Editing a minibinder against a Myxococcota PBP domain-containing protein

The starting design was a helical minibinder of 93 residues, laid mainly by its second and fourth helices against a PBP domain-containing protein from Myxococcota. All structures and binding outcomes here were computed, not measured.

Target sequence: MTTRRSLLLALLVAAAISGSRGSLAGGEVLAVIVNKANPSKVLGQNELRLIFQTTKKSWDFGEDAVPINLLEDSPLRADFDQAVLGLDPERVARYWTDRKVRGGARPPARMPTSSAVLKAVASKPGAVGYVRLSEVNNTVKVVAKVSGGKLSGP

Starting design: SEEEERLERLLDRLVEAFQRYERTRGPEDAERVQSILADIFVEISGNFDDLEEALRIVRRYKRRAVRRGMSEALREIFRALMRFVRSAIRERR

Folding the sequences together gives this model.
Amino acid sequence: MTTRRSLLLALLVAAAISGSRGSLAGGEVLAVIVNKANPSKVLGQNELRLIFQTTKKSWDFGEDAVPINLLEDSPLRADFDQAVLGLDPERVARYWTDRKVRGGARPPARMPTSSAVLKAVASKPGAVGYVRLSEVNNTVKVVAKVSGGKLSGP
Amino acid sequence: SEEEERLERLLDRLVEAFQRYERTRGPEDAERVQSILADIFVEISGNFDDLEEALRIVRRYKRRAVRRGMSEALREIFRALMRFVRSAIRERR
């Protein structure tokens, strides 16, 4: 039996499935992505903030807004939250704790991998998420970027 | 229920795809495993209403994997899925 080989394989697969540690430090560009049915071409910081804080619950075109986050320990999540919310991870966690106490608001759904974010955005007309620009595929539409801690156009 | 059946079908596909990957070690088979896992994450975090039942289903699959002598790698994947479901339960509370 190759139990040790199987365990090593599991660790390698789990690492691949977890989305890996960031490939290159610095210079990473995030793409903010929406469903192709979303008519928006560009999203600004204020609209993204309202959607991801769940204070704006619908797009102007009528569809429910469905914000999608990566997990809290994702460096991409930290970059997105800083650029869009202006909050570090501790303050983001406090924001959601306070929101749950006050009204039972739920945070955006969390996905452990960029593949899951892409699939969720592609399948829901109101979904909005983010992945590395290098991970974008043709199933979604880019409406903003994050680079150097700043939000910019697609 | 329908969501329970969807999750079960995805978990069955995961077992089959991962066991194929273990035999072939091919990049296409690894990509297929990753794609099925992404579908499971979307189902659990984005679509599943009764996450306590999702946890029971994943636990049943993990116990079945142990009983049938499946690889340690596959058992660890089920343990990771259980941790993900528990985390989703905590966030909804």

On binder helix 2, A38, F41 and V42 covered a patch around target M111, P112 and A116, while D39 formed a salt bridge with target K119. On helix 4, F84 lay against target P112, and S87 and E91 held target R110. From helix 1, Y21 reached L9 in the target's N-terminal helix.

Each trial was compared with the parent sequence, meaning the best design up to that point. Edited residues always belong to the binder.

1. S71I+R90E underperformed in silico. Loop position 71 had no stable contact with the target as either residue, and position 90 on helix 4 only grazed target K100 before and after. The contacts did not explain the loss, and the parent sequence stayed.

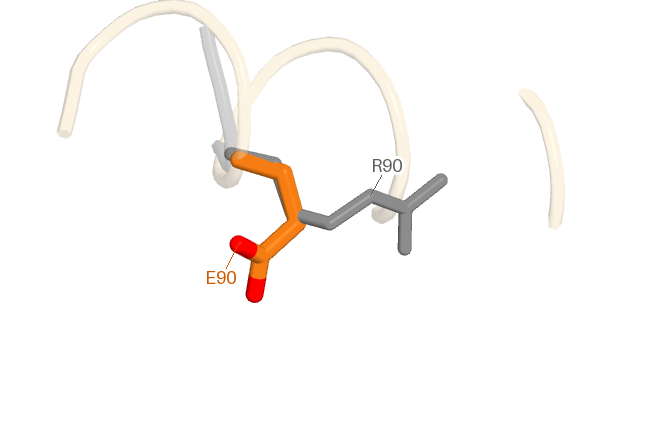
R90E, with the old side chain in gray and the new in orange; target residues are blue in these close-ups, but none was near enough to draw here. The close-ups each come from a single predicted structure, whose polar contacts are dashed; a bond that most other predictions lack is treated as absent in the text.

2. A73L+S87D+A88Q, all on helix 4, was predicted to impair binding severely and was dropped. S87 had hydrogen-bonded to target R110, whereas D87 hardly reached it despite the complementary charge. Q88 stayed as marginal as A88. The larger L73 packed against target L9, and the binder shifted, with V42 trading target M111 for K119. Either the lost hydrogen bonds or the added bulk could have been responsible.

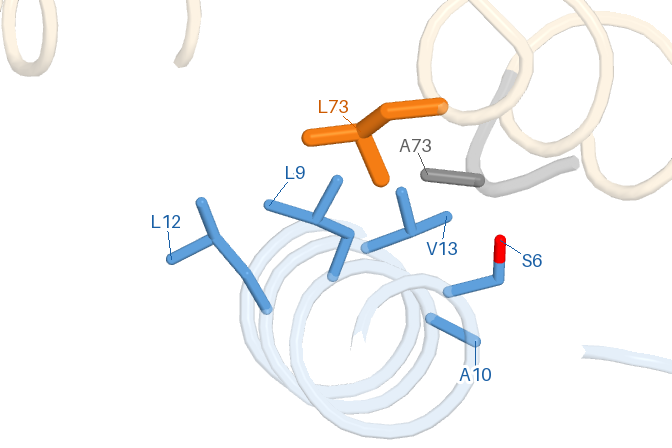
A73L among target S6, L9, A10, L12 and V13.

3. A38Q+E91K+R92Q underperformed badly in silico, so the parent sequence stood. No reliable complex emerged, leaving only the old contacts to reason from. A38 had nestled against target S115, A116 and K119, where glutamine may not have fitted. E91K put a positive charge where there had been a salt bridge to target R110. R92Q removed a like-charge pairing with target R106, but any benefit was hidden.

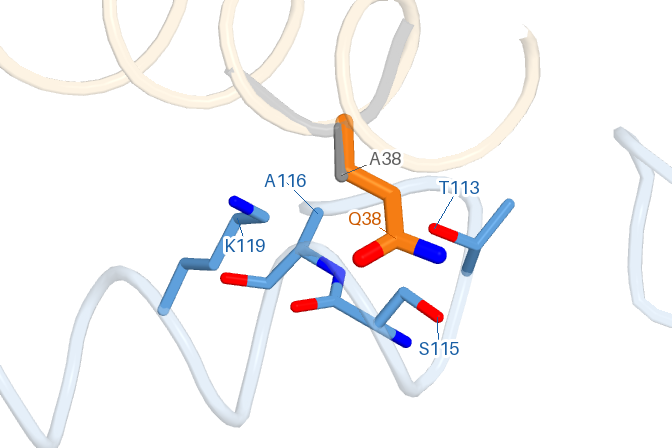
A38Q overlaid on the parent's pose, near target T113, S115, A116 and K119.

4. With Q34I+E91Q+R93E, predicted binding was greatly impaired, and the edits were discarded. The variant could not be placed with confidence. In the parent, Q34 had only brushed target S115, E91 had paired with target R110, and the terminal R93 had made a backbone hydrogen bond to target K100. The effects of the three edits could not be separated.

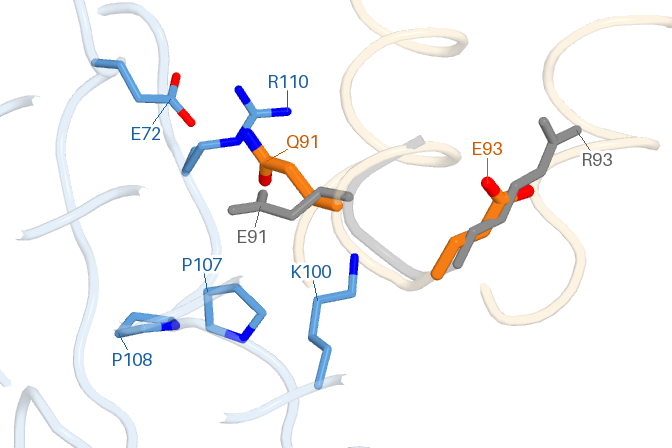
E91Q and R93E overlaid on the parent's pose, with target E72, K100, P107, P108 and R110.

5. E43F+E91Q also fell far below the parent sequence in silico and was set aside. Again there was no trustworthy pose. E43, on helix 2, had made no lasting target contact, so phenylalanine may have traded a soluble side chain for an exposed hydrophobic one. E91Q neutralized the partner of target R110, but this pair alone could not show which edit mattered.

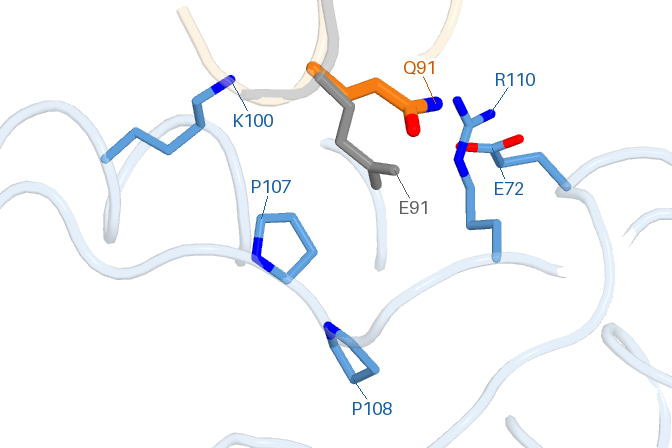
E91Q superimposed on the parent's pose, beside target E72, K100, P107, P108 and R110.

6. S45A+E72R+E91Q was predicted to improve binding and became the parent sequence. A45 gave up serine's hydrogen bond to the target R110 backbone but still packed against target M111. Binder position 72 had no settled contact either way. Q91 replaced the salt bridge with a hydrogen bond to target R110, added one to the target P108 backbone, and no longer put a negative charge near the target's own E72. An amide can both donate and accept hydrogen bonds, which plausibly suited this mixed site. No edit could be credited alone, but the salt bridge was evidently dispensable, casting suspicion on the accompanying edits in trials 4 and 5.

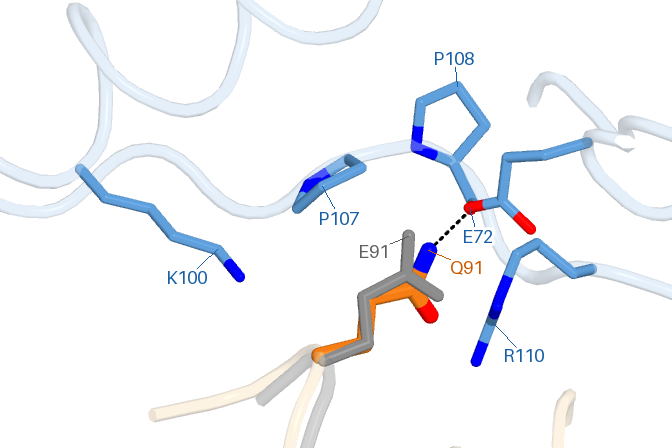
E91Q amid target E72, K100, P107, P108 and R110.

7. V42M+S87P was predicted to impair binding heavily and was not kept. No dependable pose was found. V42 had sat among target M111, A116, K119 and A120, possibly too snug a space for methionine. Proline at 87 removed the serine hydroxyl at target R110 and would be expected to distort helix 4.

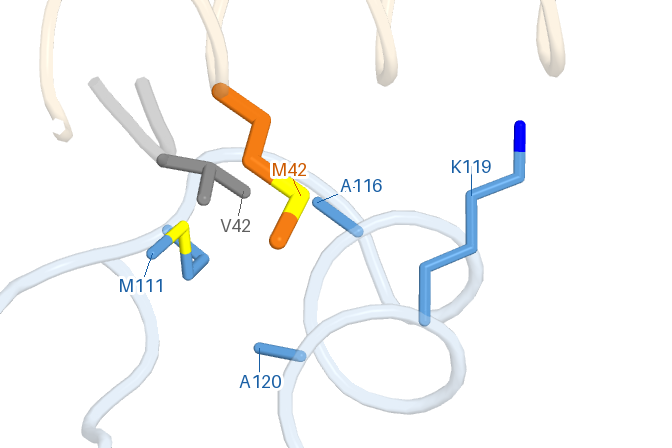
V42M with target M111, A116, K119 and A120.

8. F18Q+L81R+R90N underperformed by a wide margin in silico, leaving the parent sequence in place. The complex was too uncertain to read. F18, on helix 1, had packed against target S6 and L9, while L81 and R90 had only skimmed target I17 and K100, respectively. Replacing two hydrophobic residues with polar ones may have unsettled the binder's own core as well as the interface.

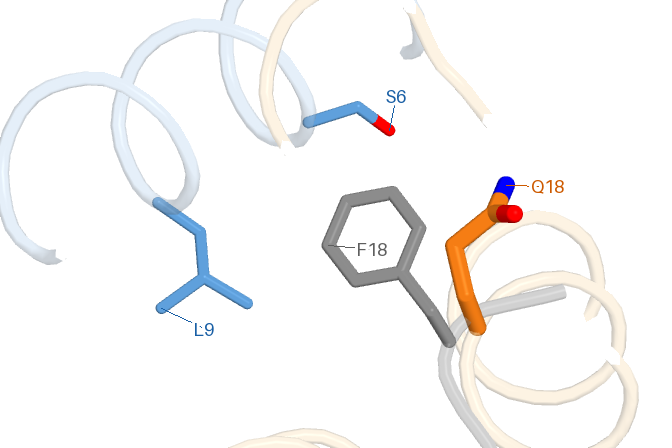
F18Q overlaid on the parent's pose, next to target S6 and L9.

9. For D39E+G46R, both on helix 2, the prediction was sharply impaired binding, and neither edit was retained. The variant had no credible placement. D39E preserved the charge facing target K119 but lengthened the side chain, perhaps spoiling the salt bridge geometry. G46 had been in faint contact with target M111 and K124, and arginine there would bring a positive charge to a largely nonpolar spot bordered by lysine.

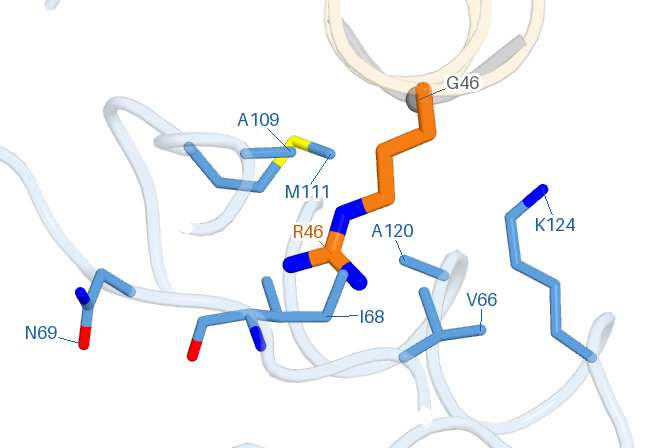
G46R overlaid on the parent's pose, among target V66, I68, A109, M111, A120 and K124.

10. G46L+R93Q outperformed the parent sequence in silico and replaced it. Where glycine had offered almost nothing, L46 packed against target A109, M111, A120 and K124. Q93 made a backbone hydrogen bond to target K100, which R93 had only grazed in this parent. Leucine probably filled a vacant hydrophobic space, and it also favors a helix more than glycine does. If position 46 caused the loss in trial 9, charge was a likelier reason than bulk alone.

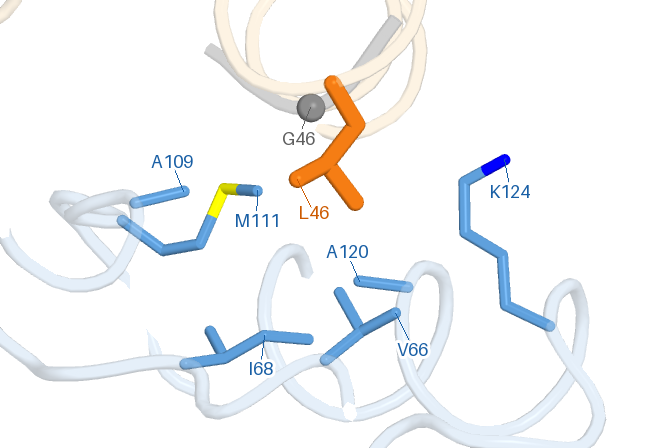
G46L surrounded by target V66, I68, A109, M111, A120 and K124.

11. F18L+F41L+F84I was predicted to impair binding and was rejected. Each smaller side chain lost a target partner: L18 lost L9, L41 lost I17, and I84 lost P112. The binder moved, and although L46 picked up target I68, both it and V42 came away from target M111. The rings at 41 and 84 had each spanned target I17 and P112, a reach the aliphatic replacements apparently lacked.

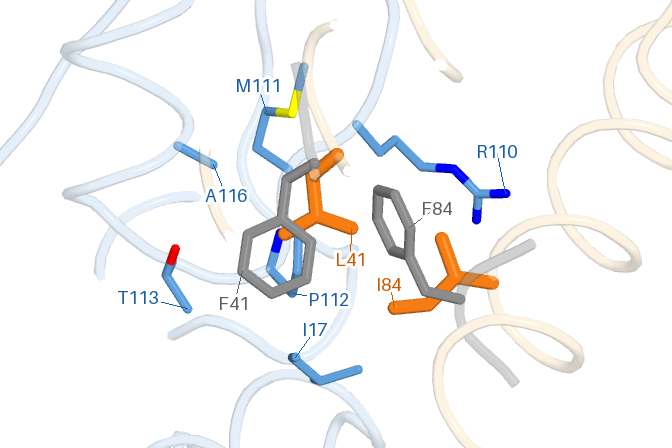
F41L and F84I near target I17, R110, M111, P112, T113 and A116.

12. E22V+A38Y strongly underperformed in silico, and the parent sequence was unchanged. E22, on helix 1, had rested against target S6, which V22 scarcely touched. Y38 met the same target residues as alanine (S115, A116 and K119), but V42 lost target A116. The ring may have propped the helices apart. Together with trial 3, this suggested little room at 38, though neither edit there was tested alone.

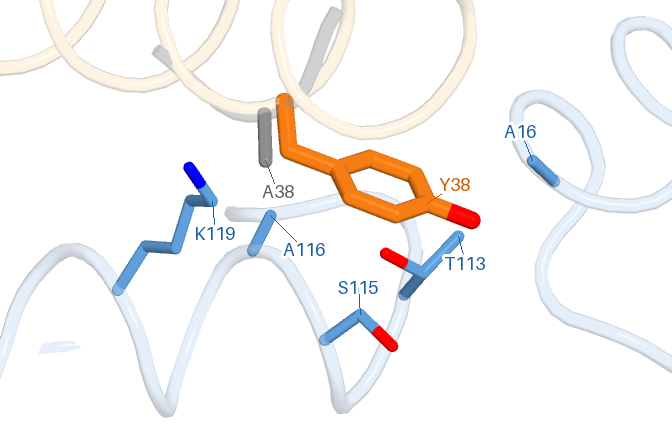
A38Y beside target A16, T113, S115, A116 and K119.

13. E22D+K62R left predicted binding essentially unchanged and was not adopted. The shorter D22 hydrogen-bonded to target S6 instead of packing against it, apparently an even exchange. Position 62, on helix 3, stayed positive and had no persistent target contact.

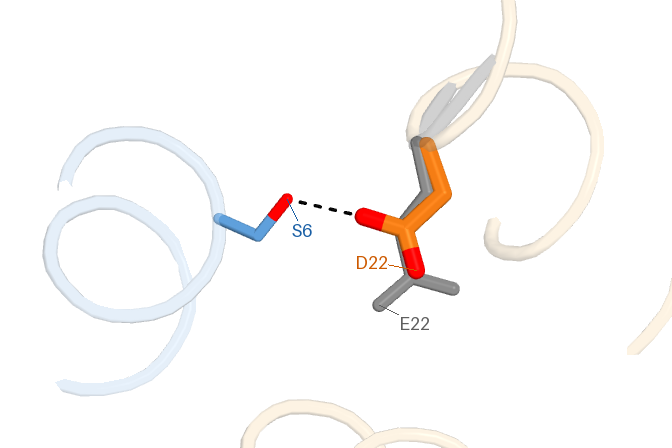
E22D next to target S6.

14. E3Q+A80G+Q93R roughly matched the parent sequence in silico and did not displace it. Position 3 stayed clear of the target. A80 had packed against target A14 and I17, whereas G80 only brushed I17. R93 lost the backbone hydrogen bond to target K100, and L46 gained target I68. Since restoring R93 came with no evident penalty, G46L looked the likelier source of the gain in trial 10.

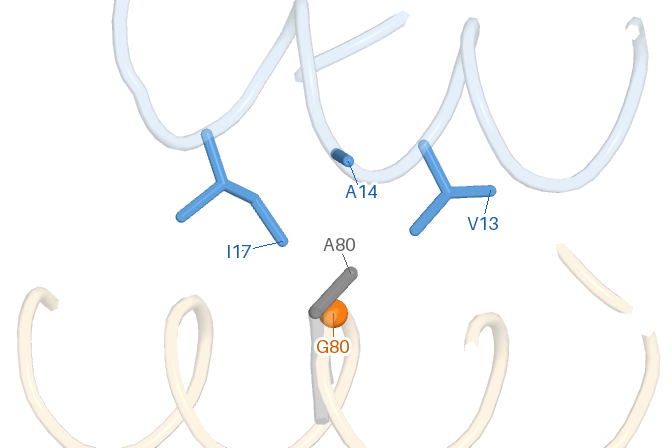
A80G facing target V13, A14 and I17.

15. F18L+R72K+R83Y performed about as well as the parent sequence in silico and was not carried forward. The pose shifted, and L18 left target L9 for a slight touch on I17. K72 lost the packing that R72 made with target L7 in this parent, while Y83 picked up L7 in place of arginine's hydrogen bond to target S18. Contacts along the target's N-terminal helix seemed exchangeable, and the tolerance of F18L pointed toward F41L, F84I or both in trial 11.

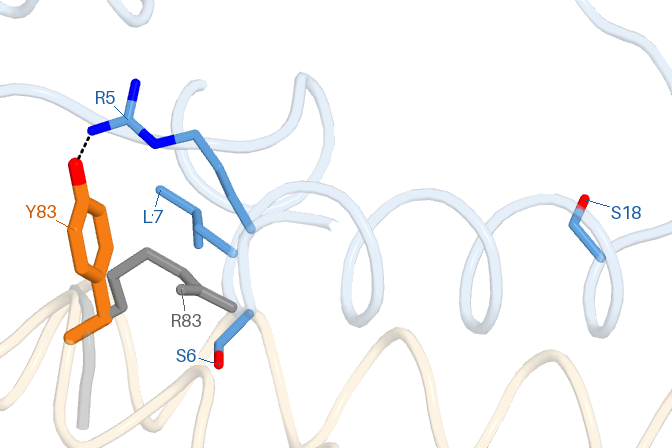
R83Y with target R5, S6, L7 and S18.

The best design came from trial 10 and carried S45A+G46L+E72R+E91Q+R93Q. It far outperformed the start in silico, with a confidently predicted interface.

Final design: SEEEERLERLLDRLVEAFQRYERTRGPEDAERVQSILADIFVEIALNFDDLEEALRIVRRYKRRAVRRGMSRALREIFRALMRFVRSAIRQRQ

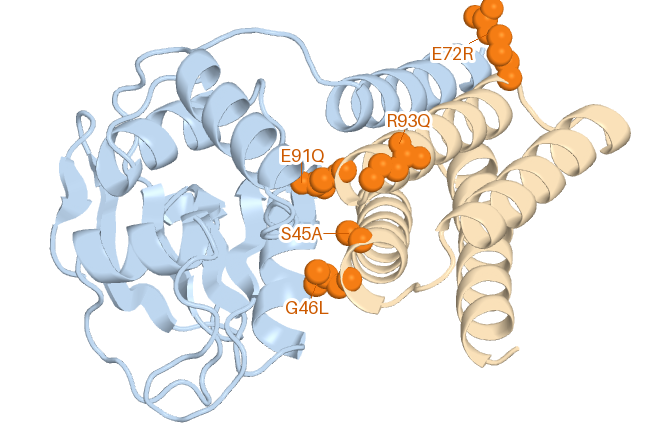
The whole final complex, with the target pale blue, the binder pale orange and side chains that differ from the start shown as orange spheres.

For this target, the predictions favored a closely fitted, mostly nonpolar helix 2: small alanines at binder positions 38 and 45, valine at 42, and leucine at 46 over target A109, M111 and A120. Phenylalanines at 41 and 84 bridged target I17 and P112. The favored polar partners were D39 for target K119, and neutral S87 and Q91 for target R110, with Q91 also reaching the target P108 backbone. Positions 18, 22, 72, 80, 83 and 93 tolerated some change.

Because edits came in groups, the cautions are inferences. The predictions argued against bulk at 38 or 42, shrinking both central phenylalanines, positive charge at 46 or 91, aspartate or proline at 87, and polar replacements for the hydrophobic pair at 18 and 81.